The target is a ubiquitin-like protein from bitter melon (Momordica charantia); the chain shown may be one domain of it. The binder is an antibody Fv, a VH domain paired with a VL domain. Nothing here has been measured at the bench: structures and outcomes alike are computed, so every effect described is a prediction.

Target sequence: MASSIPSYETSESISIGAVIKAVQALPDMDEDFILDACDFLQNPQNGEIFMALAPKLRKRWLLRNLPRPGQMKINFQTVCGKRFGLEVLASDTVEVVKAKIEGKEGYPPEKQRLFYGGVQLEGATTLAECRVTPGSELKIILPKCGGH

Starting design, VH and VL: VH: DVQLQESGPSLVKPSQTLSLTCSVTGDSVDNRIWSWIRKFPGNRLEYMGYVWPLGRPTYNPSLKSRISITRDTSKNQYYLDLNSVTTEDTATYYCANNPPDYWGQGTLVTVSA VL: DIVLTQSPATLSVTPGNSVSLSCRASQSDDDVVHWYQQKSHESPRLLIKFLNERASGIPSRFSGSGSGTDFTLSINSVETEDFGMYFCQQNYDKTITFGGGTKLEIK

Backbone model:
Amino acid sequence: MASSIPSYETSESISIGAVIKAVQALPDMDEDFILDACDFLQNPQNGEIFMALAPKLRKRWLLRNLPRPGQMKINFQTVCGKRFGLEVLASDTVEVVKAKIEGKEGYPPEKQRLFYGGVQLEGATTLAECRVTPGSELKIILPKCGGH
Amino acid sequence: DVQLQESGPSLVKPSQTLSLTCSVTGDSVDNRIWSWIRKFPGNRLEYMGYVWPLGRPTYNPSLKSRISITRDTSKNQYYLDLNSVTTEDTATYYCANNPPDYWGQGTLVTVSA
Amino acid sequence: DIVLTQSPATLSVTPGNSVSLSCRASQSDDDVVHWYQQKSHESPRLLIKFLNERASGIPSRFSGSGSGTDFTLSINSVETEDFGMYFCQQNYDKTITFGGGTKLEIK
């Protein structure tokens, strides 16, 4: 994949053990994220970039670059035709999704009714349980939309 | 193309259980929400209930004590069981997805002694 | 929970004329209403979902409108293929309810 590198460049200068130790030293990391980060950093280029970053930037770089399991973008449409996208996890409950919508669009969760597959989604149900997939179109019903 | 077909008895005696099968082709039963809807004589429609992709049912409250909707992913089928039927359960029974843009042809079930 | 009352029960129309079919809900439902057509000897067909969105393949002469508890299905320039039964339907919480239907027939 990568082209042959001249002899001046460092290769294999970063041990996988040092990378793993550095990942585990990051603050406020959940165990699944640590494991995913280690898998991502097995790629030597990714590991080399990670170790070259200042320690305080490493977590932010991982959050920006690490694909998360079940992460997907889904789309919402109001009855009035407004559309917006949202980054979610398949494991998110509908209640969590409503909170994310509030953070992005400002709609209070208690005013949101979400529909997929012709039915209203229940707050405790996960997106995986509904088989929501990347790029799915959902409806969001709001009291003020189309009120004329 | 998604296709649905109802199968089961056309005649059931009062107090028995009405059992119907919906066979699905063109999609997996664990990819959509699947419904049972019935049409009474006199053209009244009733949404009986539906099953979520991973198997959880939601029932019309008026039927909740008598109805069961289940599925079998290996056969790509889902089922209706309606207990303790009376002549008032005589209707044409449809299977459909949600929103119901694919419907079966319907099967008339008569409840009679 | 919600009772949907459709009126009139029967509507006679000459092809080419426009009609409006009424659906009234017993409670406000944030304008969540769906419309179905059932022709003789056929299964029902979804026409309009979520108040005003036409289902796939539905001609533009069909449109939905309304708010609060009063909803209307409009058919511009009725064609002979449009005669049959029309039903409204709402989702509120976990409850799915149909209206009693309107029969559209040739005058």
């Amino acid at each position: 994949m990568a082209s042959s590198i001249p002899s001046y460049e460092t290769s294999e200068s970063i041990s996988i053990g040092a990378v793993i130790k550095a990942v585990q030293a990051l603050p406020d990391m959940d165990e699944d994220f640590i494991l995913d980060a280690c898998d991502f950093l097995q790629n030597p280029q990714n590991g080399e970039i990670f170790m070259a970053l200042a320690p305080k930037l490493r977590k932010r770089w991982l959050l920006r670059n690490l694909p998360r399991p079940g992460q997907m973008k889904i789309n919402f449409q109001t009855v009035c035709g407004k559309r917006f996208g949202l980054e979610v996890l398949a494991s998110d409950t509908v209640e969590v999704v409503k909170a994310k919508i509030e953070g992005k669009e400002g709609y209070p969760p208690e005013k949101q009714r979400l529909f997929y597959g012709g039915v209203q989604l229940e707050g405790a149900t996960t997106l995986a349980e509904c088989r929501v997939t990347p790029g799915s179109e959902l409806k969001i019903i709001l009291p003020k939309c189309g009120g004329h | 193309d998604v296709q649905l077909q109802e199968s089961g008895p056309s005649l059931v005696k009062p107090s028995q259980t009405l059992s119907l099968t919906c066979s699905v082709t063109g999609d997996s039963v664990d990819n959509r929400i699947w419904s049972w809807i019935r049409k009474f004589p006199g053209n009244r429609l009733e949404y009986m209930g539906y099953v979520w992709p991973l198997g959880r049912p939601t029932y019309n409250p008026s039927l909740k004590s008598r109805i069961s909707i289940t599925r079998d992913t290996s056969k790509n089928q889902y089922y209706l069981d309606l207990n303790s039927v009376t002549t008032e359960d005589t209707a044409t029974y449809y299977c459909a997805n949600n929103p119901p843009d694919y419907w079966g042809q319907g099967t008339l079930v008569t409840v009679s002694a | 929970d919600i009772v949907l009352t459709q009126s009139p029960a029967t509507l006679s129309v000459t092809p080419g004329n426009s009609v409006s079919l009424s659906c009234r809900a017993s409670q406000s439902d944030d304008d969540v209403v769906h419309w179905y057509q059932q022709k003789s000897h056929e299964s029902p067909r979804l026409l309009i979902k979520f108040l005003n969105e036409r289902a796939s393949g539905i001609p533009s002469r069909f449109s939905g409108s309304g708010s609060g508890t009063d909803f209307t299905l409009s058919i511009n320039s009725v064609e002979t293929e449009d005669f049959g039964m029309y039903f409204c339907q709402q989702n509120y919480d976990k409850t799915i309810t149909f209206g009693g239907g309107t029969k559209l027939e040739i005058k």

Numbering runs sequentially along each chain shown, not by an antibody scheme. Binder residues are labelled VH or VL.

In the starting model, VH covers the target loop around Gly117 to Glu122 and the helix at Glu129 and Cys130. VH Trp52 lies against target Val119, Leu121 and Cys130, VH Arg56 forms a salt bridge with target Glu122, and VH Asp30 forms one with target Arg131. VL covers the neighbouring strands. VL Asp29 and Asp30 pair with target Arg113, VL Phe50 and Val32 rest on target Phe115, and VL Glu53 pairs with target Lys139. This is the first working design.

## Design 1: VH P53K + R56S

With P53K + R56S installed in CDR-H2, the binder is predicted to prove far inferior. Pro53 touches target Cys130 and Arg131, and Arg56 pairs with target Glu122; the model places neither replacement reliably. A likely reason is charge: serine cannot answer Glu122, and Lys53 brings a positive charge towards Arg131. The two effects are not separated. The working design stays.

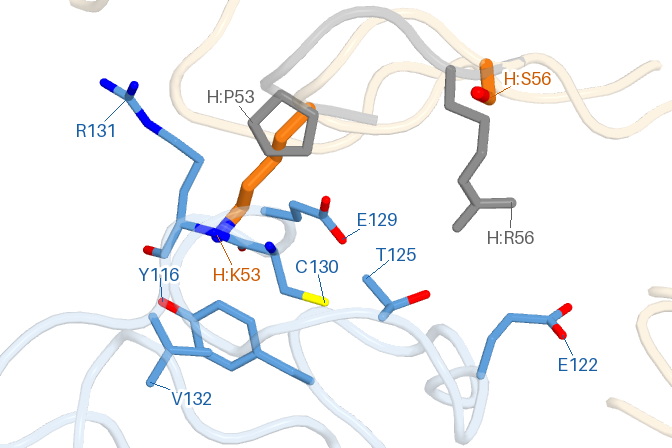
VH P53K and R56S near target Glu122, Glu129, Cys130 and Arg131, with old side chains gray, new ones orange and target residues blue. Dashes in these pictures mark polar contacts in a single prediction; the description keeps to bonds found in a majority of the models.

## Design 2: VH R56G + VL F50I

Entry for the R56G + F50I variant. Predicted verdict: impaired binder. VH Gly56 has no charge to offer target Glu122. In CDR-L2, VL Phe50 lies over target Phe115 and Lys139, while the position of Ile50 is uncertain. Losing the charge, the aromatic ring or both may explain the drop. Neither replacement is kept.

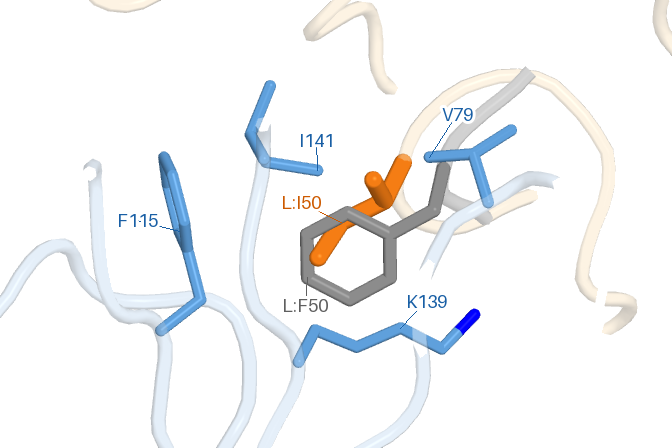
VL F50I near target Val79, Phe115, Lys139 and Ile141.

## Design 3: VH P99Y + VL L51T

Variant P99Y + L51T; predicted affinity roughly matches that of the working design. In CDR-H3, VH Pro99 touches target Gly117 and Gly118, and Tyr99 keeps only Gly118. In CDR-L2, VL Leu51 rests on target Val79, a contact Thr51 does not hold. Perhaps these contacts contribute little, or the two effects cancel. The working design is unchanged.

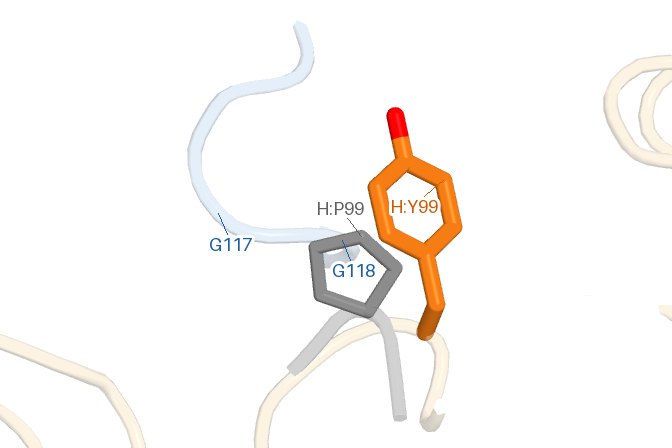
VH P99Y beside target Gly117 and Gly118.

## Design 4: VL N52H + N91V

With N52H + N91V installed, the binder is predicted to prove far superior, and both replacements are carried forward. VL Asn52 has only marginal contact with target Val79; His52 lies against it, and its side chain bonds to the Val79 backbone. In CDR-L3, Val91 gives up the Asn91 side-chain bond to the Gly118 backbone, but keeps its own backbone bond to target Arg113 and its contact with Phe115. VL Tyr92 also gains contact with Arg113. A nonpolar side chain plausibly suits Phe115 better, though His52 may share the credit.

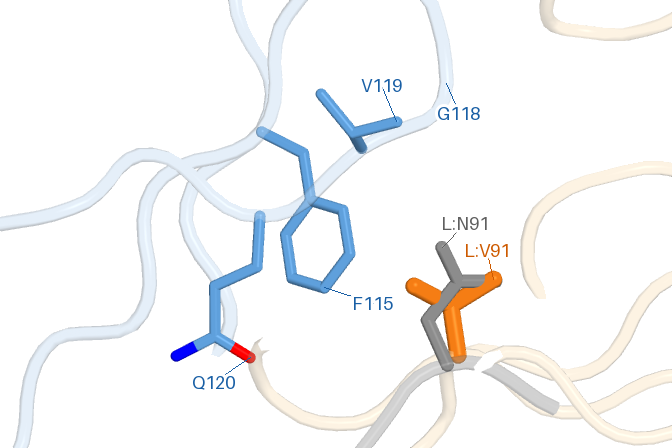
VL N91V near target Phe115, Gly118, Val119 and Gln120.

## Design 5: VH W52F

Entry for the W52F variant. Predicted verdict: improved binder. Phe52 touches the same target residues as Trp52 did, Val119, Leu121 and Cys130, so the contacts alone do not explain the gain. The smaller ring may simply be less crowded. W52F joins the working design.

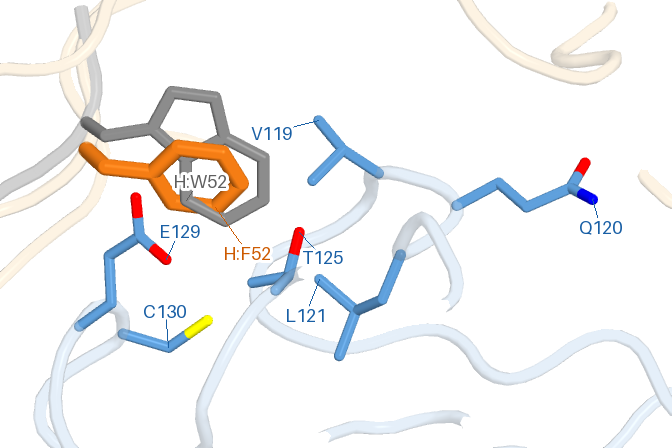
VH W52F near target Val119, Leu121, Thr125 and Cys130.

## Design 6: VH N98L + VL E53K

Variant N98L + E53K; predicted affinity is greatly decreased relative to the working design. The VH Asn98 side chain bonds to the Gly117 backbone; Leu98 rests on target Val119 instead. VL Glu53 pairs with target Lys139, whereas Lys53 sets one positive charge near another. That repulsion is a likely contributor, but the pair is not separated. A new backbone bond between VH Leu54 and target Glu129 does not rescue the design, and neither replacement is kept.

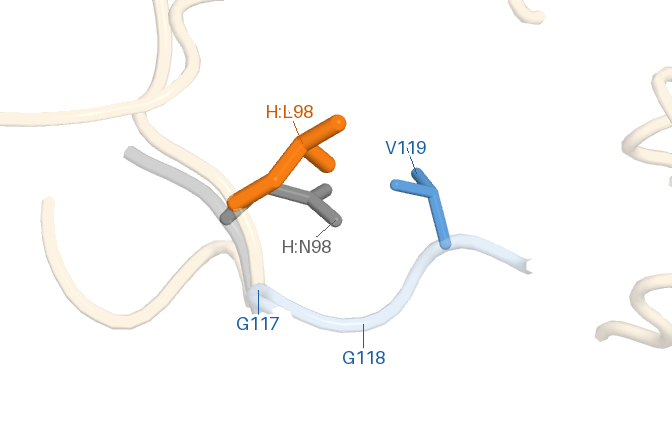
VH N98L near target Gly117, Gly118 and Val119.

## Design 7: VH D30T + I33N

With D30T + I33N installed in CDR-H1, the binder is predicted to prove inferior. Asp30 forms a salt bridge with target Arg131; Thr30 offers only a backbone bond. Ile33 rests on target Gly117, while the Asn33 side chain bonds to that residue's backbone. Nearby, VH Phe52 loses Val119 and Leu121, and VH Asn98 loses its bond to Gly117. The missing negative charge opposite Arg131 is one plausible cause. The working design stays.

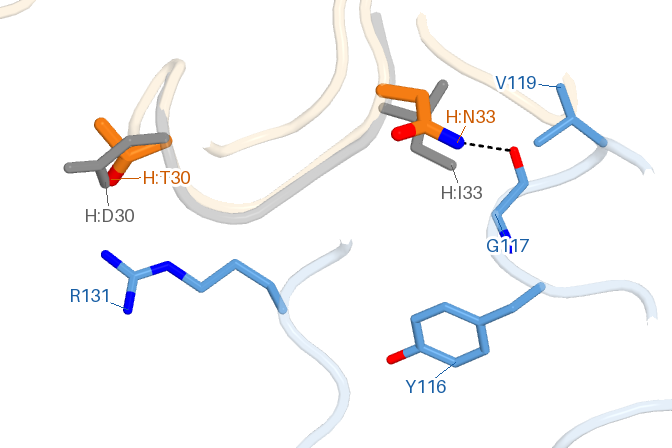
VH D30T and I33N near target Tyr116, Gly117, Val119 and Arg131.

## Design 8: VH F52Y + VL F50W

Entry for the F52Y + F50W variant. Predicted verdict: roughly equivalent binder. VH Tyr52 keeps target Leu121 and Cys130 but exchanges Val119 for Thr125. VL Trp50 keeps Phe115, Lys139 and Ile141, although VL Asp30 loses its salt bridge with Arg113. Both positions remain aromatic, which may be why little changes. Neither replacement is carried forward.

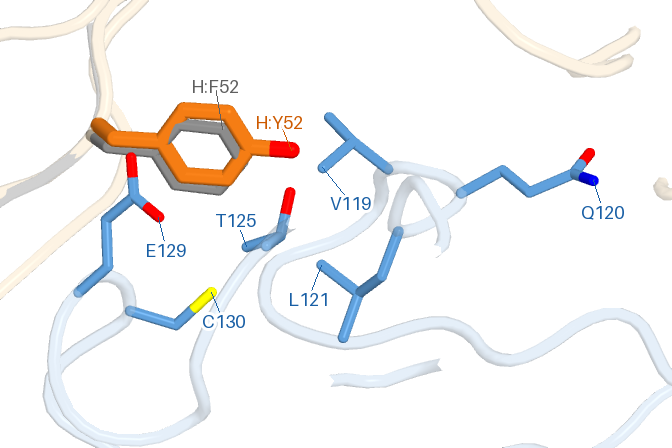
VH F52Y near target Val119, Leu121, Thr125 and Cys130.

## Design 9: VH R56K + N98P

Variant R56K + N98P; predicted affinity is about level with the working design. Lys56 keeps the salt bridge with target Glu122 but gives up Arg56's links to Glu129 and Thr125. Pro98 loses the side-chain bond to Gly117 and rests on Gly118 and Val119. VH Ile33 gains Val119, VH Pro99 loses Gly117, and VL Asp30 loses its salt bridge with Arg113. Retaining the positive charge at 56 may limit the damage. The working design is unchanged.

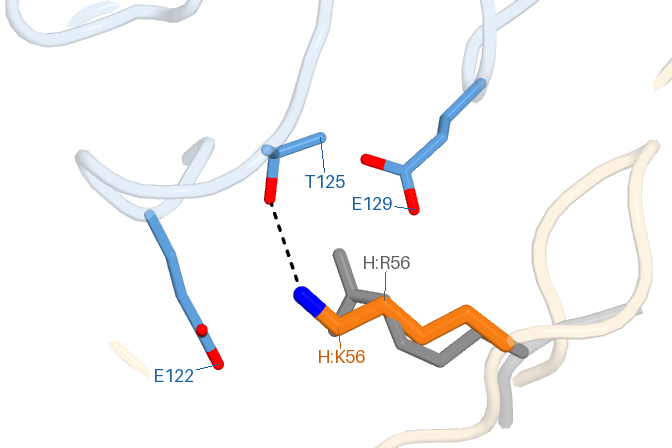
VH R56K near target Glu122, Thr125 and Glu129.

## Design 10: VH I33Y + VL V91L

With I33Y + V91L installed, the binder is predicted to prove far inferior. Tyr33 keeps target Gly117 and adds Val119, and Leu91 repeats the contacts of Val91. The losses lie nearby: VH Asp30 no longer pairs with Arg131, and VH Phe52 leaves Val119 and Leu121. The larger Tyr33 may disturb these neighbours, but a share for Leu91 cannot be excluded. Both replacements are dropped.

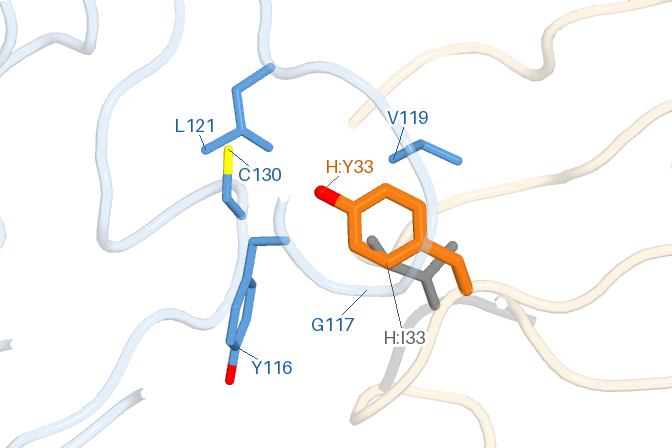
VH I33Y near target Tyr116, Gly117, Val119 and Cys130.

## Design 11: VH F52L + R56K

Entry for the F52L + R56K variant. Predicted verdict: improved binder, and both replacements are carried forward. Leu52 leaves target Val119 and Leu121, keeps Cys130 and adds Glu129. Lys56 retains the salt bridge with Glu122 and the bond to Thr125, without Arg56's link to Glu129. VH Leu54 gains a backbone bond with Glu129. A compact nonpolar residue at 52 may let the loop sit closer to the helix, though the pair shares the credit.

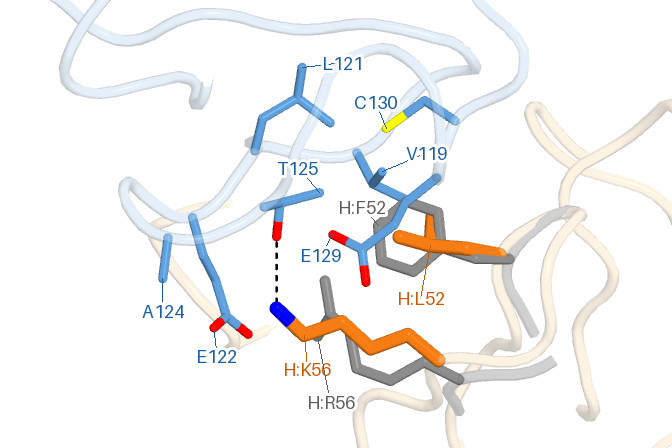
VH F52L and R56K near target Val119, Leu121, Glu122, Thr125, Glu129 and Cys130.

## Design 12: VH L52K + P99L

Variant L52K + P99L; predicted affinity is decreased relative to the working design. Lys52 looks well connected, with a salt bridge to target Glu129, a bond to Thr125 and contact with Cys130. Yet VH Lys56 loses Glu122, VH Leu54 loses its backbone bond with Glu129, and VH Ile33 leaves Gly117. Leu99 has only slight contact with Gly117 and Gly118. VL His52 regains Val79, without compensating. Two neighbouring lysines may interfere with each other. The working design stays.

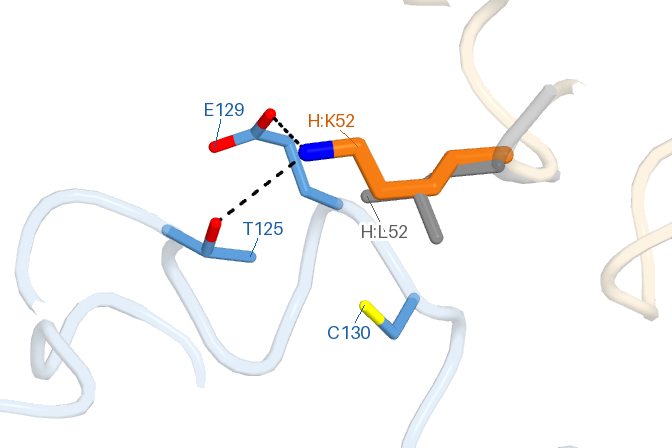
VH L52K near target Thr125, Glu129 and Cys130.

## Design 13: VH I33L

With I33L installed, the binder is predicted to prove about equivalent. Leu33 keeps target Gly117 and adds Val119. The two side chains are similar in size and equally nonpolar, which fits the small effect. I33L is not carried forward.

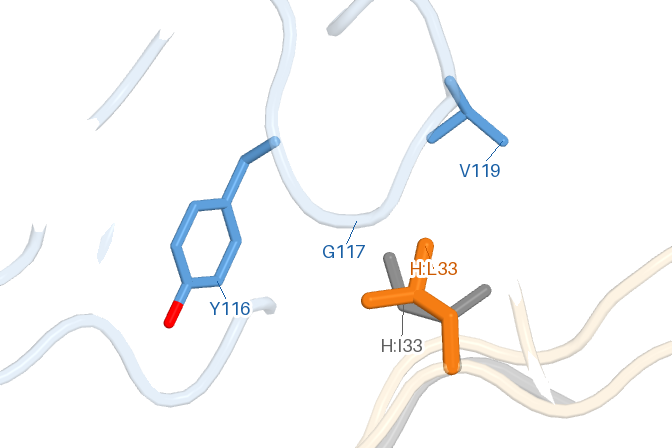
VH I33L near target Tyr116, Gly117 and Val119.

## Design 14: VH L52N

Entry for the L52N variant. Predicted verdict: severely impaired binder. Asn52 holds no lasting contact with the target, where Leu52 touches Glu129 and Cys130. VH Pro53 also leaves Cys130, and VH Leu54 loses its backbone bond with Glu129. New bonds from the VH Pro53 backbone to Arg131 and the VH Asn98 side chain to the Gly118 backbone do not make up for this. A small polar side chain probably suits this nonpolar contact poorly. The replacement is rejected.

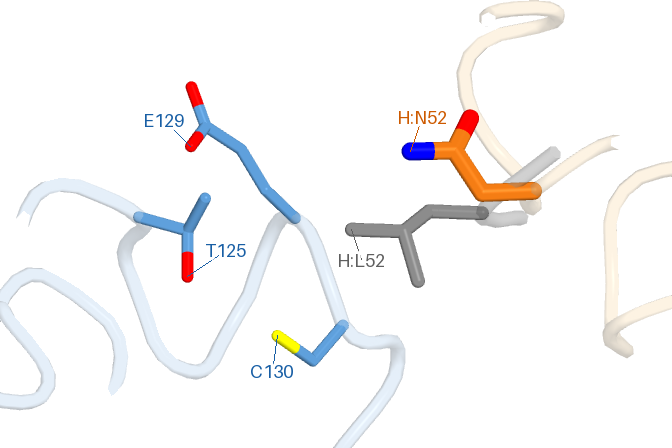
VH L52N near target Thr125, Glu129 and Cys130.

## Design 15: VH N31S + L52W

Variant N31S + L52W; predicted affinity is greatly decreased relative to the working design. Trp52 reaches target Val119, Leu121 and Cys130, but VH Pro53 leaves Cys130, VH Leu54 loses its bond with Glu129, and VL Asp30 leaves Ile141. Asn31 has only slight contact with Arg131, and Ser31 has none. Tryptophan's bulk is the likelier problem, though the pair is not separated. Neither replacement is kept.

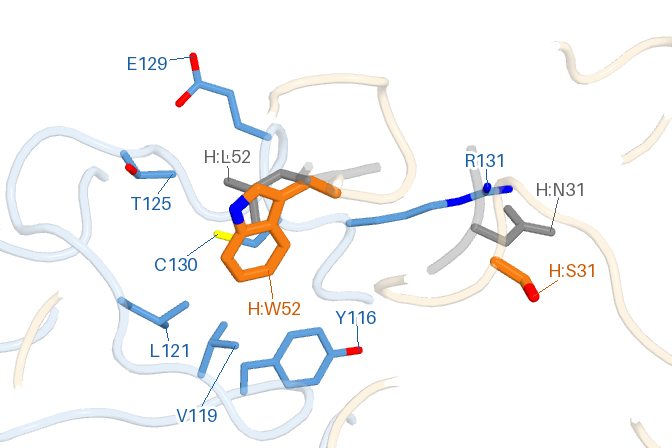
VH N31S and L52W near target Val119, Leu121, Glu129, Cys130 and Arg131.

## Design 16: VH I33Y + L52M

With I33Y + L52M installed, the binder is predicted to prove inferior. Tyr33 touches target Tyr116, Gly117 and Val119, and its side chain bonds to the Cys130 backbone. Met52 keeps Cys130 but not Glu129. Meanwhile VH Pro53 leaves Cys130, VH Leu54 loses its backbone bond with Glu129, and VH Lys56 loses Thr125. Extra size at 33 may again cost more nearby than it earns. The working design stays.

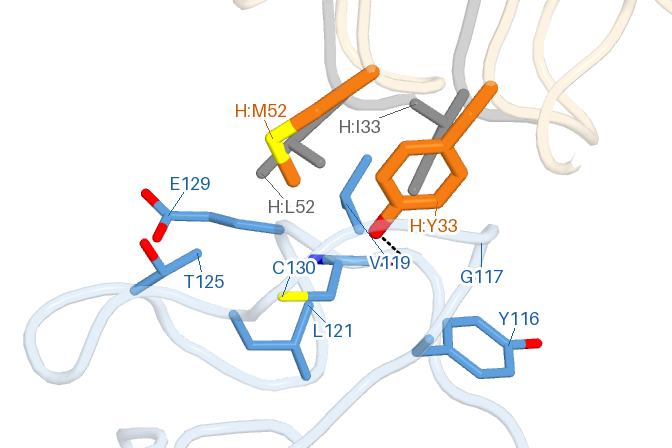
VH I33Y and L52M near target Tyr116, Gly117, Val119, Glu129 and Cys130.

## The final design

The overall best is the F52L + R56K design, predicted to bind far better than the start. Relative to the start it carries VH W52L and R56K, and VL N52H and N91V.

Final design, VH and VL: VH: DVQLQESGPSLVKPSQTLSLTCSVTGDSVDNRIWSWIRKFPGNRLEYMGYVLPLGKPTYNPSLKSRISITRDTSKNQYYLDLNSVTTEDTATYYCANNPPDYWGQGTLVTVSA VL: DIVLTQSPATLSVTPGNSVSLSCRASQSDDDVVHWYQQKSHESPRLLIKFLHERASGIPSRFSGSGSGTDFTLSINSVETEDFGMYFCQQVYDKTITFGGGTKLEIK

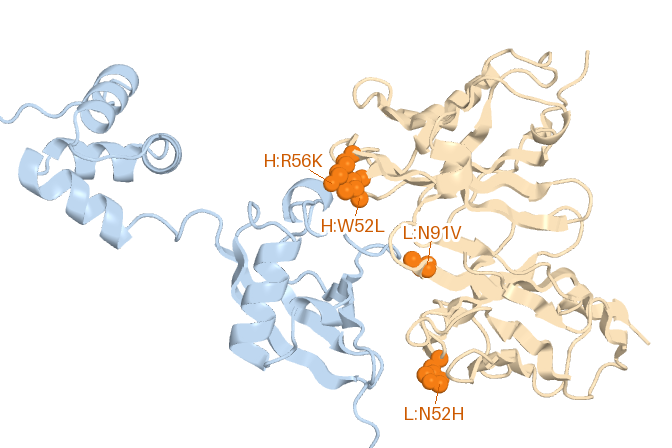
The whole final complex, target pale blue and binder pale orange, with side chains that differ from the start as orange spheres.

## What this target wants from a binder

The predictions favor a compact nonpolar residue at VH 52, against target Cys130 and Glu129. Leucine serves best so far, asparagine alone is very costly, and lysine, methionine and tryptophan all fare worse in combinations. VH 56 should stay positive to face Glu122: lysine is tolerated or better, while serine and glycine appear only in weaker designs.

At VH 33, isoleucine or leucine suits Gly117; tyrosine and asparagine appear only in weaker pairs. A negative charge at VH 30 suits Arg131, though its loss was tested only alongside another edit.

On VL, the predictions favor valine at 91 beside Phe115, an aromatic ring at 50, and a negative charge at 53 facing Lys139. The evidence for each comes from paired edits, so some doubt remains. VL Asp29 and Asp30 answer Arg113 and were never varied; keeping them is the cautious choice.

Above all, avoid placing positive charge against Lys139 or Arg131, and judge a replacement by what its neighbours lose as well as by the contacts it gains.